# Designing a minibinder for a mannose-6-phosphate isomerase type II C-terminal domain

The chemical problem at this site was to cover a set of strands on which greasy side chains lay beside polar and charged ones. The target was a mannose-6-phosphate isomerase type II C-terminal domain-containing protein from Pseudomonadota, approached by the second and third helices of a 76-residue binder. All structures and binding effects here were model predictions, not experimental findings.

Target sequence: MKHDTTIRQNDAGMLRPNDVFLRDTRPWGHFDSLALGSRFQVKSIVVNPGAKLSLQSHVHRAEHWIVVEGTATVTIDQTETLVAENQWVYIPLGAKHRLANDGKVPLQLIEVQTGAYLGEDDIQRYEDIYDRA

Starting binder: LSFENEAGVDELFRALRADGRTLSREQRGKERTLRQTVRIVARILAPAMGTDDDEEIFRLLFQIFAKVFPLLRQQQ

Computed backbone of the complex, before any changes:
Amino acid sequence: MKHDTTIRQNDAGMLRPNDVFLRDTRPWGHFDSLALGSRFQVKSIVVNPGAKLSLQSHVHRAEHWIVVEGTATVTIDQTETLVAENQWVYIPLGAKHRLANDGKVPLQLIEVQTGAYLGEDDIQRYEDIYDRA
Amino acid sequence: LSFENEAGVDELFRALRADGRTLSREQRGKERTLRQTVRIVARILAPAMGTDDDEEIFRLLFQIFAKVFPLLRQQQ
Repeated sequence: MKHDTTIRQNDAGMLRPNDVFLRDTRPWGHFDSLALGSRFQVKSIVVNPGAKLSLQSHVHRAEHWIVVEGTATVTIDQTETLVAENQWVYIPLGAKHRLANDGKVPLQLIEVQTGAYLGEDDIQRYEDIYDRA
Repeated sequence: LSFENEAGVDELFRALRADGRTLSREQRGKERTLRQTVRIVARILAPAMGTDDDEEIFRLLFQIFAKVFPLLRQQQ
């Protein structure tokens, strides 16, 4: 099974998922890109205790947040819910959403983005928390 | 090698262990959570990949979860 392991990482496409950037650091925590395909991207996201991301929306992708450790405070449009370990939430295309960690330990989740366009420029921010618009 | 039942998940964890991706003693209690996470991720990714090829899905899941295990250790 393992003897066919391919070393051609650059054939995977637009990102270098294994060898250049394991981590993108932000004021709220960080994320690591784990996989990128034409219609999906998978990230591991860590949110520091007491931190939150900006309220935002995307017009070309949906997102799935699967909590691995900690508890997420999740805003989707008008609704705020807690999403614990072994739970997940779907964020529809176009929905305003925010990920926050109101807890005392780091929050880690896997984010699966799905859609035809996954460019980083597909974002509208509604809160000027981190001076990024 | 379907991820709709335990067979695909069992094989993935077996492959991860064979590749040296083991949970620490402190993390072994999280295996049930991680197994459920694998099923959820597989269910989301399979349609997005546009494939019925279980081996292709398995390779992607292995890539993803081989990276997740070291990150869990970094949290500790």

Each candidate was made from the best design so far, called the parent. Its edits came together, so explanations are inferences. Residues spelled out in full are the binder's, and three-letter names such as Phe40 are the target's.

## 1. Binder positions 45, 67 and 76

The edits were leucine 45 to phenylalanine, lysine 67 to asparagine and glutamine 76 to histidine. The leucine had rested on Phe40, Val42 and Val112, the lysine had hydrogen-bonded to the Leu34 backbone, and the glutamine had grazed Glu69.

Relative to the parent, the edits made a far poorer predicted binder. The binder moved, phenylalanine missed Val112, and histidine made no lasting contact. Asparagine lost the hydrogen bond, perhaps for lack of reach.

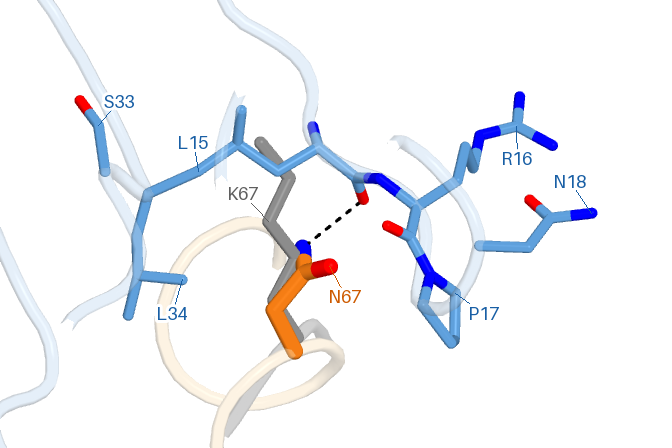
Lysine 67 to asparagine near Ser33 and Leu34, with the old side chain gray, the new one orange and target residues blue. Throughout, dashed lines are the polar contacts of just the one model drawn; the text follows the consensus of the predictions, so the two can differ.

## 2. Binder positions 11, 45 and 72

Glutamate 11 to lysine changed a residue with no stable contact. Leucine 45 to alanine shortened the side chain on Phe40, Val42 and Val112, and leucine 72 to glycine removed one skimming Val68 and Gln108.

Against the target, this made for a worse binder in the model. The binder shifted and alanine only brushed Val112, probably leaving the hydrophobic patch underfilled.

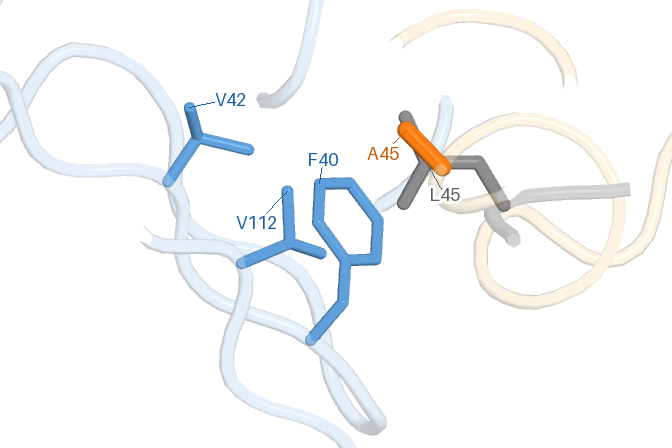
Leucine 45 to alanine beside Phe40, Val42 and Val112.

## 3. Binder positions 36, 41 and 76

This candidate combined glutamine 36 to lysine, valine 41 to glycine and glutamine 76 to asparagine. The old residues had met Asn86, Val112 and, faintly, Glu69, respectively.

By the model's reckoning, it was a weaker binder than the parent. Lysine stayed against Asn86, but glycine gave up Val112 and may also have loosened the second helix.

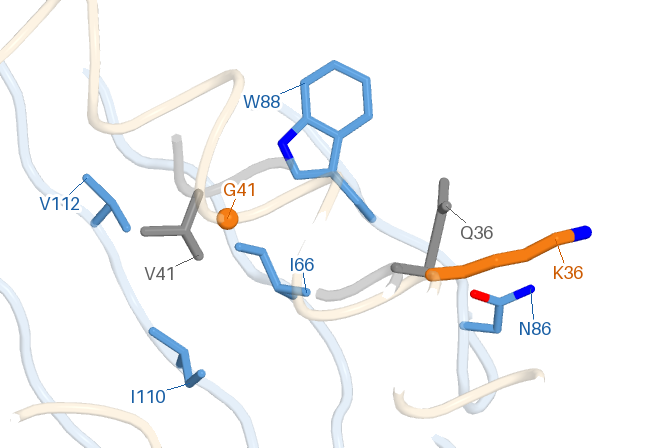
Valine 41 to glycine and glutamine 36 to lysine, with Ile66, Asn86 and Val112.

## 4. Binder positions 33, 40 and 75

The edits were threonine 33 to isoleucine, isoleucine 40 to valine and glutamine 75 to arginine. Threonine had lain against Asn86, isoleucine against Ile66 and Trp88, and glutamine against Val46.

Relative to the parent, they made a better predicted binder, which became the new parent. Isoleucine 33 spanned Glu85 and Asn86, plausibly burying more surface. Valine retained Ile66 and Trp88, while arginine only grazed Pro106.

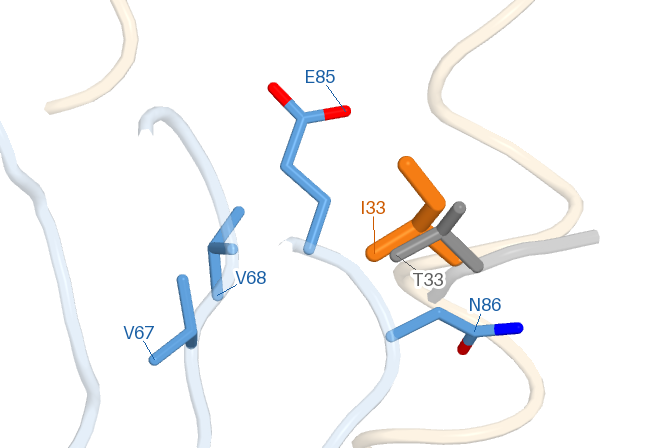
Threonine 33 to isoleucine near Glu85 and Asn86.

## 5. Binder positions 45, 60 and 64

Leucine 45 to tyrosine and leucine 60 to methionine altered residues on Phe40. Isoleucine 64 to glutamate altered one on Ala35 and Val42.

Against the target, these made for a far worse predicted binder. The model could not place it reliably, so its contacts were unknown. Burying a charge and a bulky phenol in a greasy patch would probably have been costly.

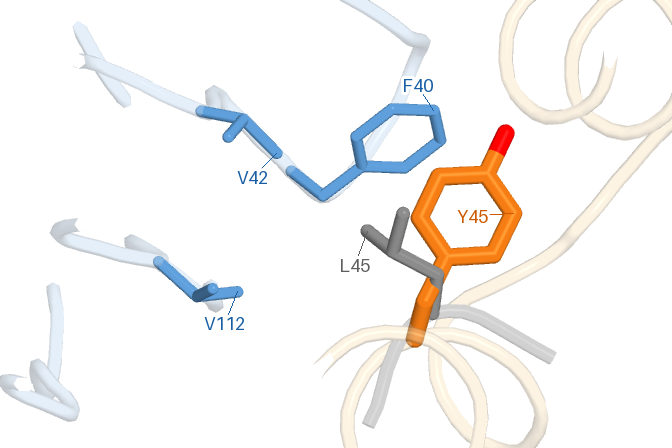
Leucine 45 to tyrosine with Phe40, Val42 and Val112.

## 6. Binder positions 34, 60 and 72

The candidate carried leucine 34 to methionine, leucine 60 to phenylalanine and leucine 72 to tyrosine. Leucine 60 had leaned on Phe40, and the others had skimmed Val68.

By the model's reckoning, it bound more weakly than the parent. Phenylalanine reached Ala35 as well as Phe40, but the binder moved and leucine 45 lost Val42 and Val112. The ring may have crowded the interface.

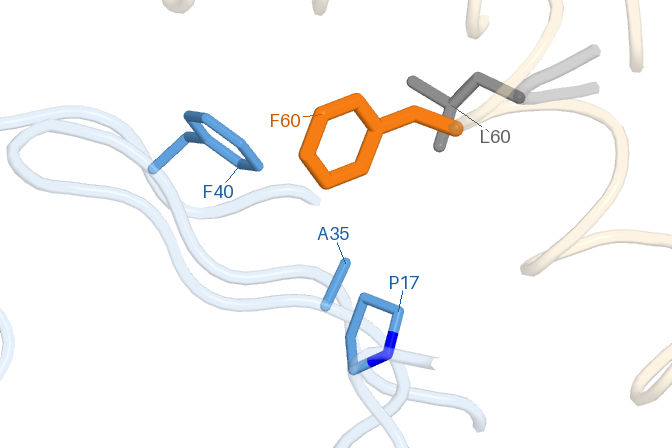
Leucine 60 to phenylalanine beside Ala35 and Phe40.

## 7. Binder positions 30, 67 and 71

The edits were lysine 30 to glutamate, lysine 67 to glutamate and leucine 71 to isoleucine. Lysine 30 had paired with Glu69, lysine 67 had bonded to the Leu34 backbone, and the leucine had touched Asp32.

Relative to the parent, they made a poorer predicted binder. It shifted, and positions 30 and 71 disengaged. Glutamate could neither pair with an acid nor donate a hydrogen bond, which probably mattered.

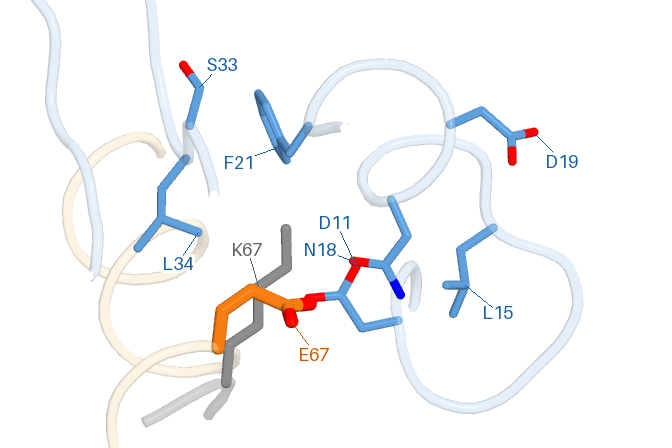
Lysine 67 to glutamate near Phe21, Ser33 and Leu34.

## 8. Binder positions 34, 36 and 43

Leucine 34 to glutamate and arginine 43 to lysine changed residues that had brushed Val68 and Trp88, respectively. Glutamine 36 to arginine changed one against Asn86.

Against the target, the set made for a worse binder in the model. Arginine 36 hydrogen-bonded to Asn86 and reached Trp88. However, valine 41 left Val112 and lysine 67 lost its backbone bond, possibly outweighing those gains.

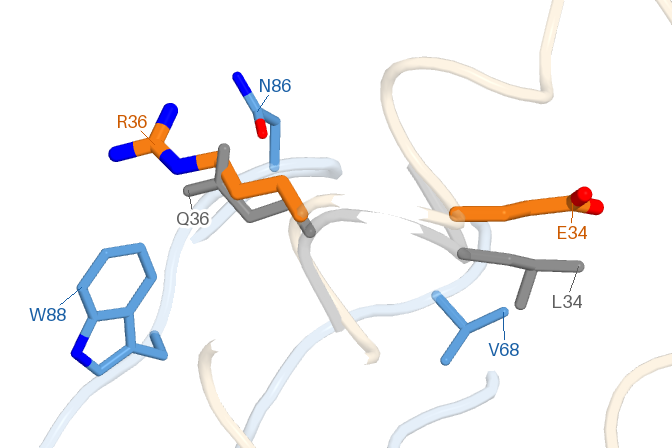
Glutamine 36 to arginine and leucine 34 to glutamate, with Val68, Asn86 and Trp88.

## 9. Binder positions 49, 64 and 68

This candidate combined methionine 49 to phenylalanine, isoleucine 64 to tryptophan and valine 68 to tryptophan. Methionine had touched Phe40, isoleucine had covered Ala35 and Val42, and valine had grazed Leu34 and Ile110.

By the model's reckoning, it was a far weaker binder than the parent. The rings found hydrophobic partners, but their bulk apparently displaced the third helix, as leucine 60, glutamine 63 and leucine 71 lost their original contacts.

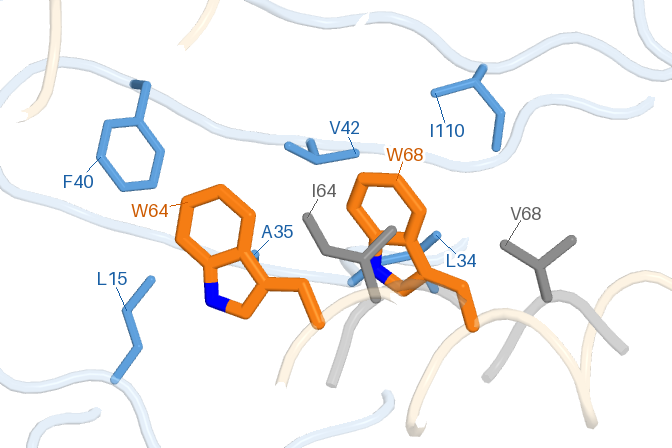
Isoleucine 64 to tryptophan and valine 68 to tryptophan among Leu34, Ala35, Phe40, Val42 and Ile110.

## 10. Binder positions 36, 69 and 74

The edits were glutamine 36 to asparagine, phenylalanine 69 to isoleucine and glutamine 74 to glutamate. Only glutamine 36 had held a stable contact, with Asn86.

Relative to the parent, they made a better predicted binder and were carried forward. Asparagine hydrogen-bonded to Asn86 and glutamate formed a salt bridge with Arg23. Isoleucine 69 stayed off the target, but valine 68, leucine 71 and leucine 72 gained contacts, suggesting a better seated third helix.

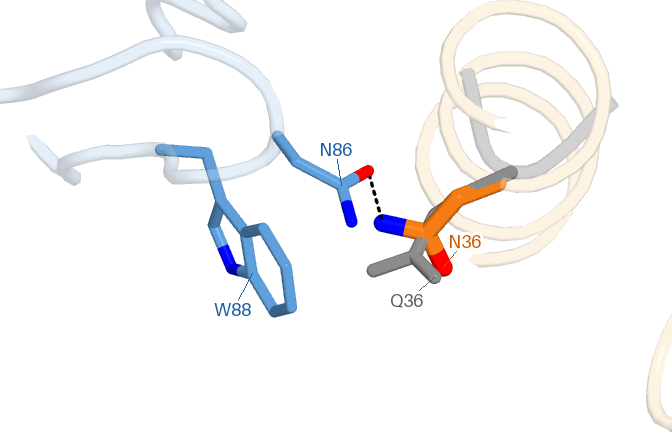
Glutamine 36 to asparagine beside Asn86 and Trp88.

## 11. Binder positions 60, 63 and 68

The candidate carried leucine 60 to isoleucine, glutamine 63 to glutamate and valine 68 to isoleucine. The old residues had met Phe40, the Leu34 backbone and Ile110, respectively.

Against the target, this made for an essentially unchanged predicted binder, and the parent stayed. Glutamate lost the backbone hydrogen bond, while the isoleucines preserved the packing and position 68 added Leu34, perhaps compensating.

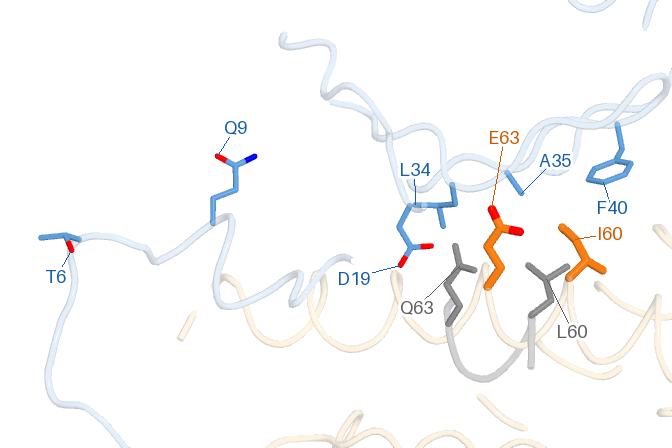
Leucine 60 to isoleucine and glutamine 63 to glutamate near Leu34, Ala35 and Phe40.

## 12. Binder positions 33, 44 and 72

The edits were isoleucine 33 to tyrosine, isoleucine 44 to lysine and leucine 72 to threonine. Position 33 had covered Glu85 and Asn86, position 44 His64 and Val112, and position 72 Val68.

By the model's reckoning, the candidate bound far more weakly than the parent. No trustworthy arrangement emerged. A charge forced against Val112 was one plausible cause.

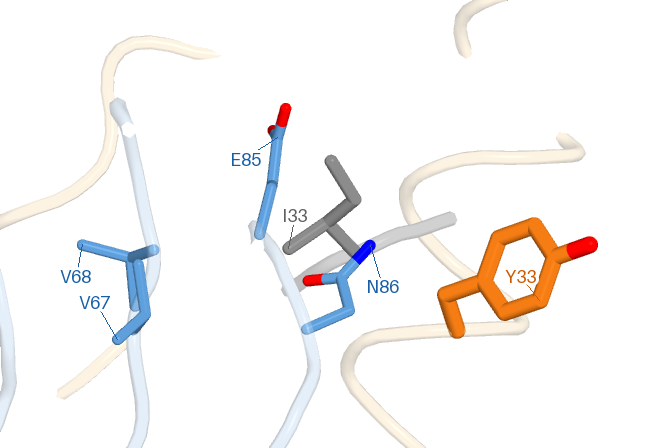
Isoleucine 33 to tyrosine with Glu85 and Asn86.

## 13. Binder positions 49, 55 and 74

This candidate combined methionine 49 to lysine, glutamate 55 to valine and glutamate 74 to lysine. Methionine had rested on Phe40, glutamate 55 had hydrogen-bonded to His3, and glutamate 74 had paired with Arg23.

Relative to the parent, the edits made a far poorer predicted binder. It moved, and none of the new residues engaged. Lysine probably suited neither the greasy Phe40 nor the positive Arg23.

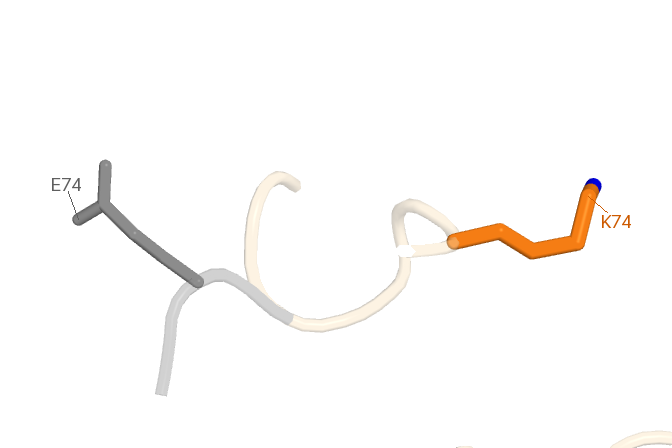
Glutamate 74 to lysine, with the old binder overlaid on the new pose and no target residue near enough to draw.

## 14. Binder positions 30, 44 and 56

Lysine 30 to histidine replaced a residue touching Glu69 and paired with Glu85. Isoleucine 44 to leucine altered one on His64 and Val112, and glutamate 56 to lysine one without stable contacts.

Against the target, these made for a worse predicted binder. Leucine kept its predecessor's partners, though leucine 45 lost Val112. Histidine, shorter and mostly neutral, dropped the salt bridge, a likely cost.

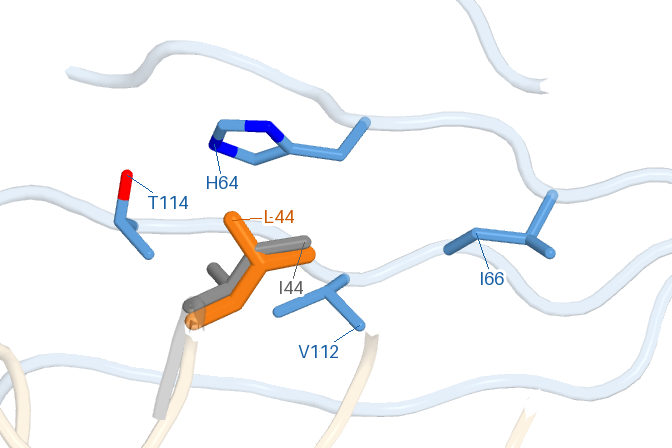
Isoleucine 44 to leucine beside His64, Ile66 and Val112.

## 15. Binder positions 33, 56 and 67

The edits were isoleucine 33 to lysine, glutamate 56 to aspartate and lysine 67 to arginine. Isoleucine had covered Glu85 and Asn86, glutamate had been free, and lysine had touched Phe21 and bonded to the Leu34 backbone.

By the model's reckoning, this was a weaker binder than the parent. Lysine 33 paired with Glu69 and Glu85, but lysine 30 lost them, suggesting competition. Arginine kept the packing without the backbone bond.

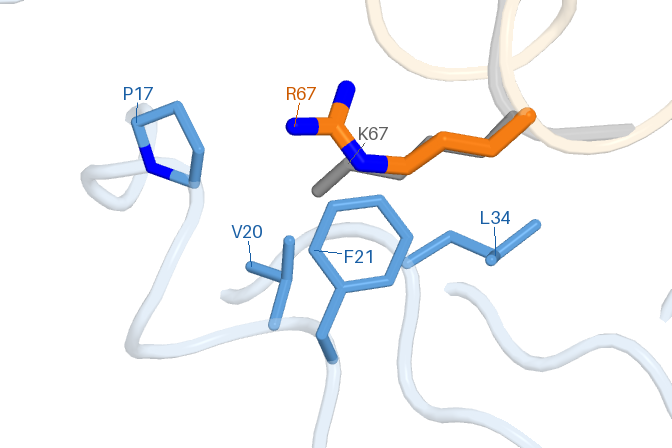
Lysine 67 to arginine near Phe21 and Leu34.

## 16. Binder positions 59, 60 and 75

The candidate carried arginine 59 to alanine, leucine 60 to valine and arginine 75 to glutamine. Position 59 had grazed Asp4 and position 60 had touched Phe40. In this parent, arginine 75 had paired with Glu69 and hydrogen-bonded to Gln108.

Relative to the parent, the edits made a roughly equivalent predicted binder and were not kept. Valine still reached Phe40, and glutamine settled on Val46. The lost polar links may have been too exposed to contribute much.

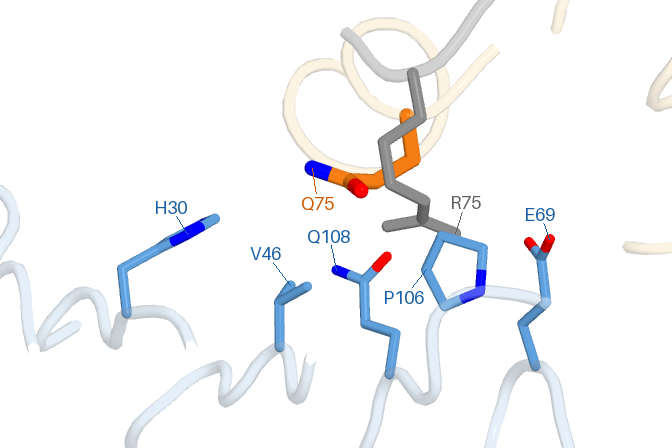
Arginine 75 to glutamine among Val46, Glu69 and Gln108.

## 17. Binder positions 63, 74 and 75

The edits were glutamine 63 to glutamate, glutamate 74 to alanine and arginine 75 to glutamine. The old residues had bonded to the Leu34 backbone, to Arg23, and to Glu69 and Gln108, respectively.

Against the target, this made for an essentially unchanged binder in the model, and the parent remained. All those bonds disappeared, with glutamine returning to Val46. The Arg23 bridge therefore seemed unlikely to explain candidate 10's gain alone.

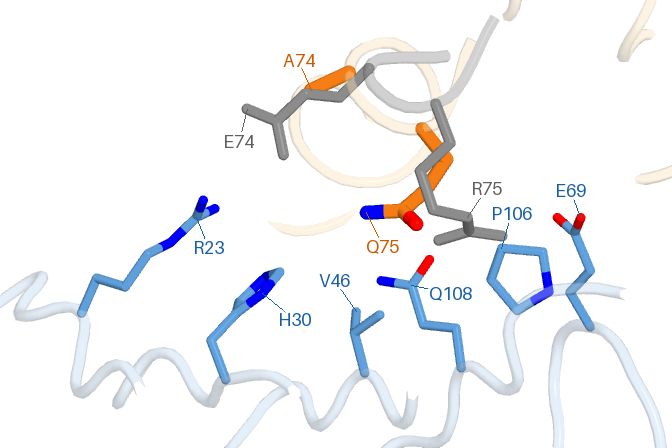
Arginine 75 to glutamine and glutamate 74 to alanine, with Arg23, Val46, Glu69 and Gln108.

## 18. Binder positions 30, 44 and 68

This candidate combined lysine 30 to tyrosine, isoleucine 44 to phenylalanine and valine 68 to proline. Lysine had paired with Glu85, isoleucine had met His64 and Val112, and valine had touched Ile110.

By the model's reckoning, it bound far more weakly than the parent. The binder shifted, tyrosine hydrogen-bonded to Glu69, and phenylalanine traded Val112 for Ile66 and Trp88. Proline left Ile110 and probably distorted the third helix.

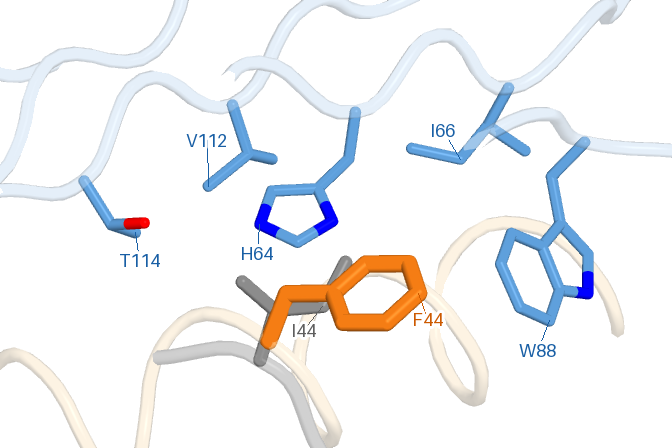
Isoleucine 44 to phenylalanine among His64, Ile66, Trp88 and Val112.

## 19. Binder positions 44, 59 and 68

The edits were isoleucine 44 to valine, arginine 59 to tyrosine and valine 68 to isoleucine. The old residues had covered His64 and Val112, brushed Asp4, and touched Ile110, respectively.

Relative to the parent, they made a roughly equivalent predicted binder and were not adopted. Valine held the same partners, isoleucine added Leu34, and tyrosine stayed free. Small changes between beta-branched side chains appeared to be tolerated.

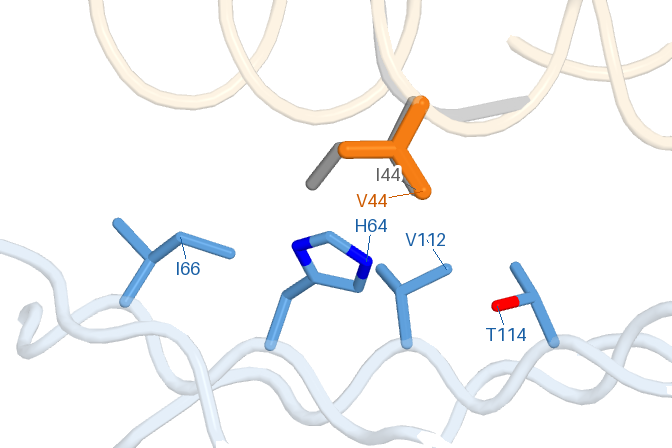
Isoleucine 44 to valine beside His64 and Val112.

## The final design and what the target wanted

Candidate 10 was the best overall, with a confidently modelled interface and better predicted binding than the start. It carried threonine 33 to isoleucine, glutamine 36 to asparagine, isoleucine 40 to valine, phenylalanine 69 to isoleucine, glutamine 74 to glutamate and glutamine 75 to arginine.

Final binder: LSFENEAGVDELFRALRADGRTLSREQRGKERILRNTVRVVARILAPAMGTDDDEEIFRLLFQIFAKVIPLLRERQ

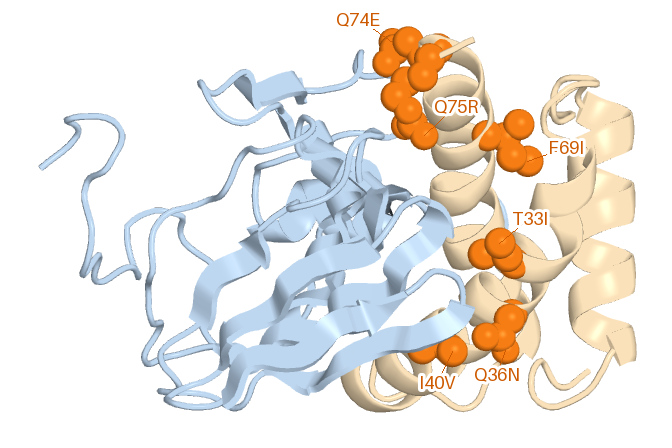
The whole final complex, with the target pale blue, the binder pale orange and side chains differing from the start as orange spheres.

The predictions favored moderately sized aliphatic side chains over Phe40, Val42, Ile110 and Val112: valine 41, leucine 45, methionine 49 and isoleucine 64, with isoleucine or valine at 44 and 68, and either of those or leucine at 60. Valine 40 covered Ile66 and Trp88.

Around that core, they favored lysine 30 facing Glu69 and Glu85, isoleucine 33 and asparagine 36 at Asn86, and lysine 67 at the Leu34 backbone. The polar links from binder positions 63, 74 and 75 appeared dispensable.

Although no edit was tested alone, the predictions argued against aromatic rings, charges or very small replacements in the core, proline in the third helix, and giving up lysine 30 or lysine 67.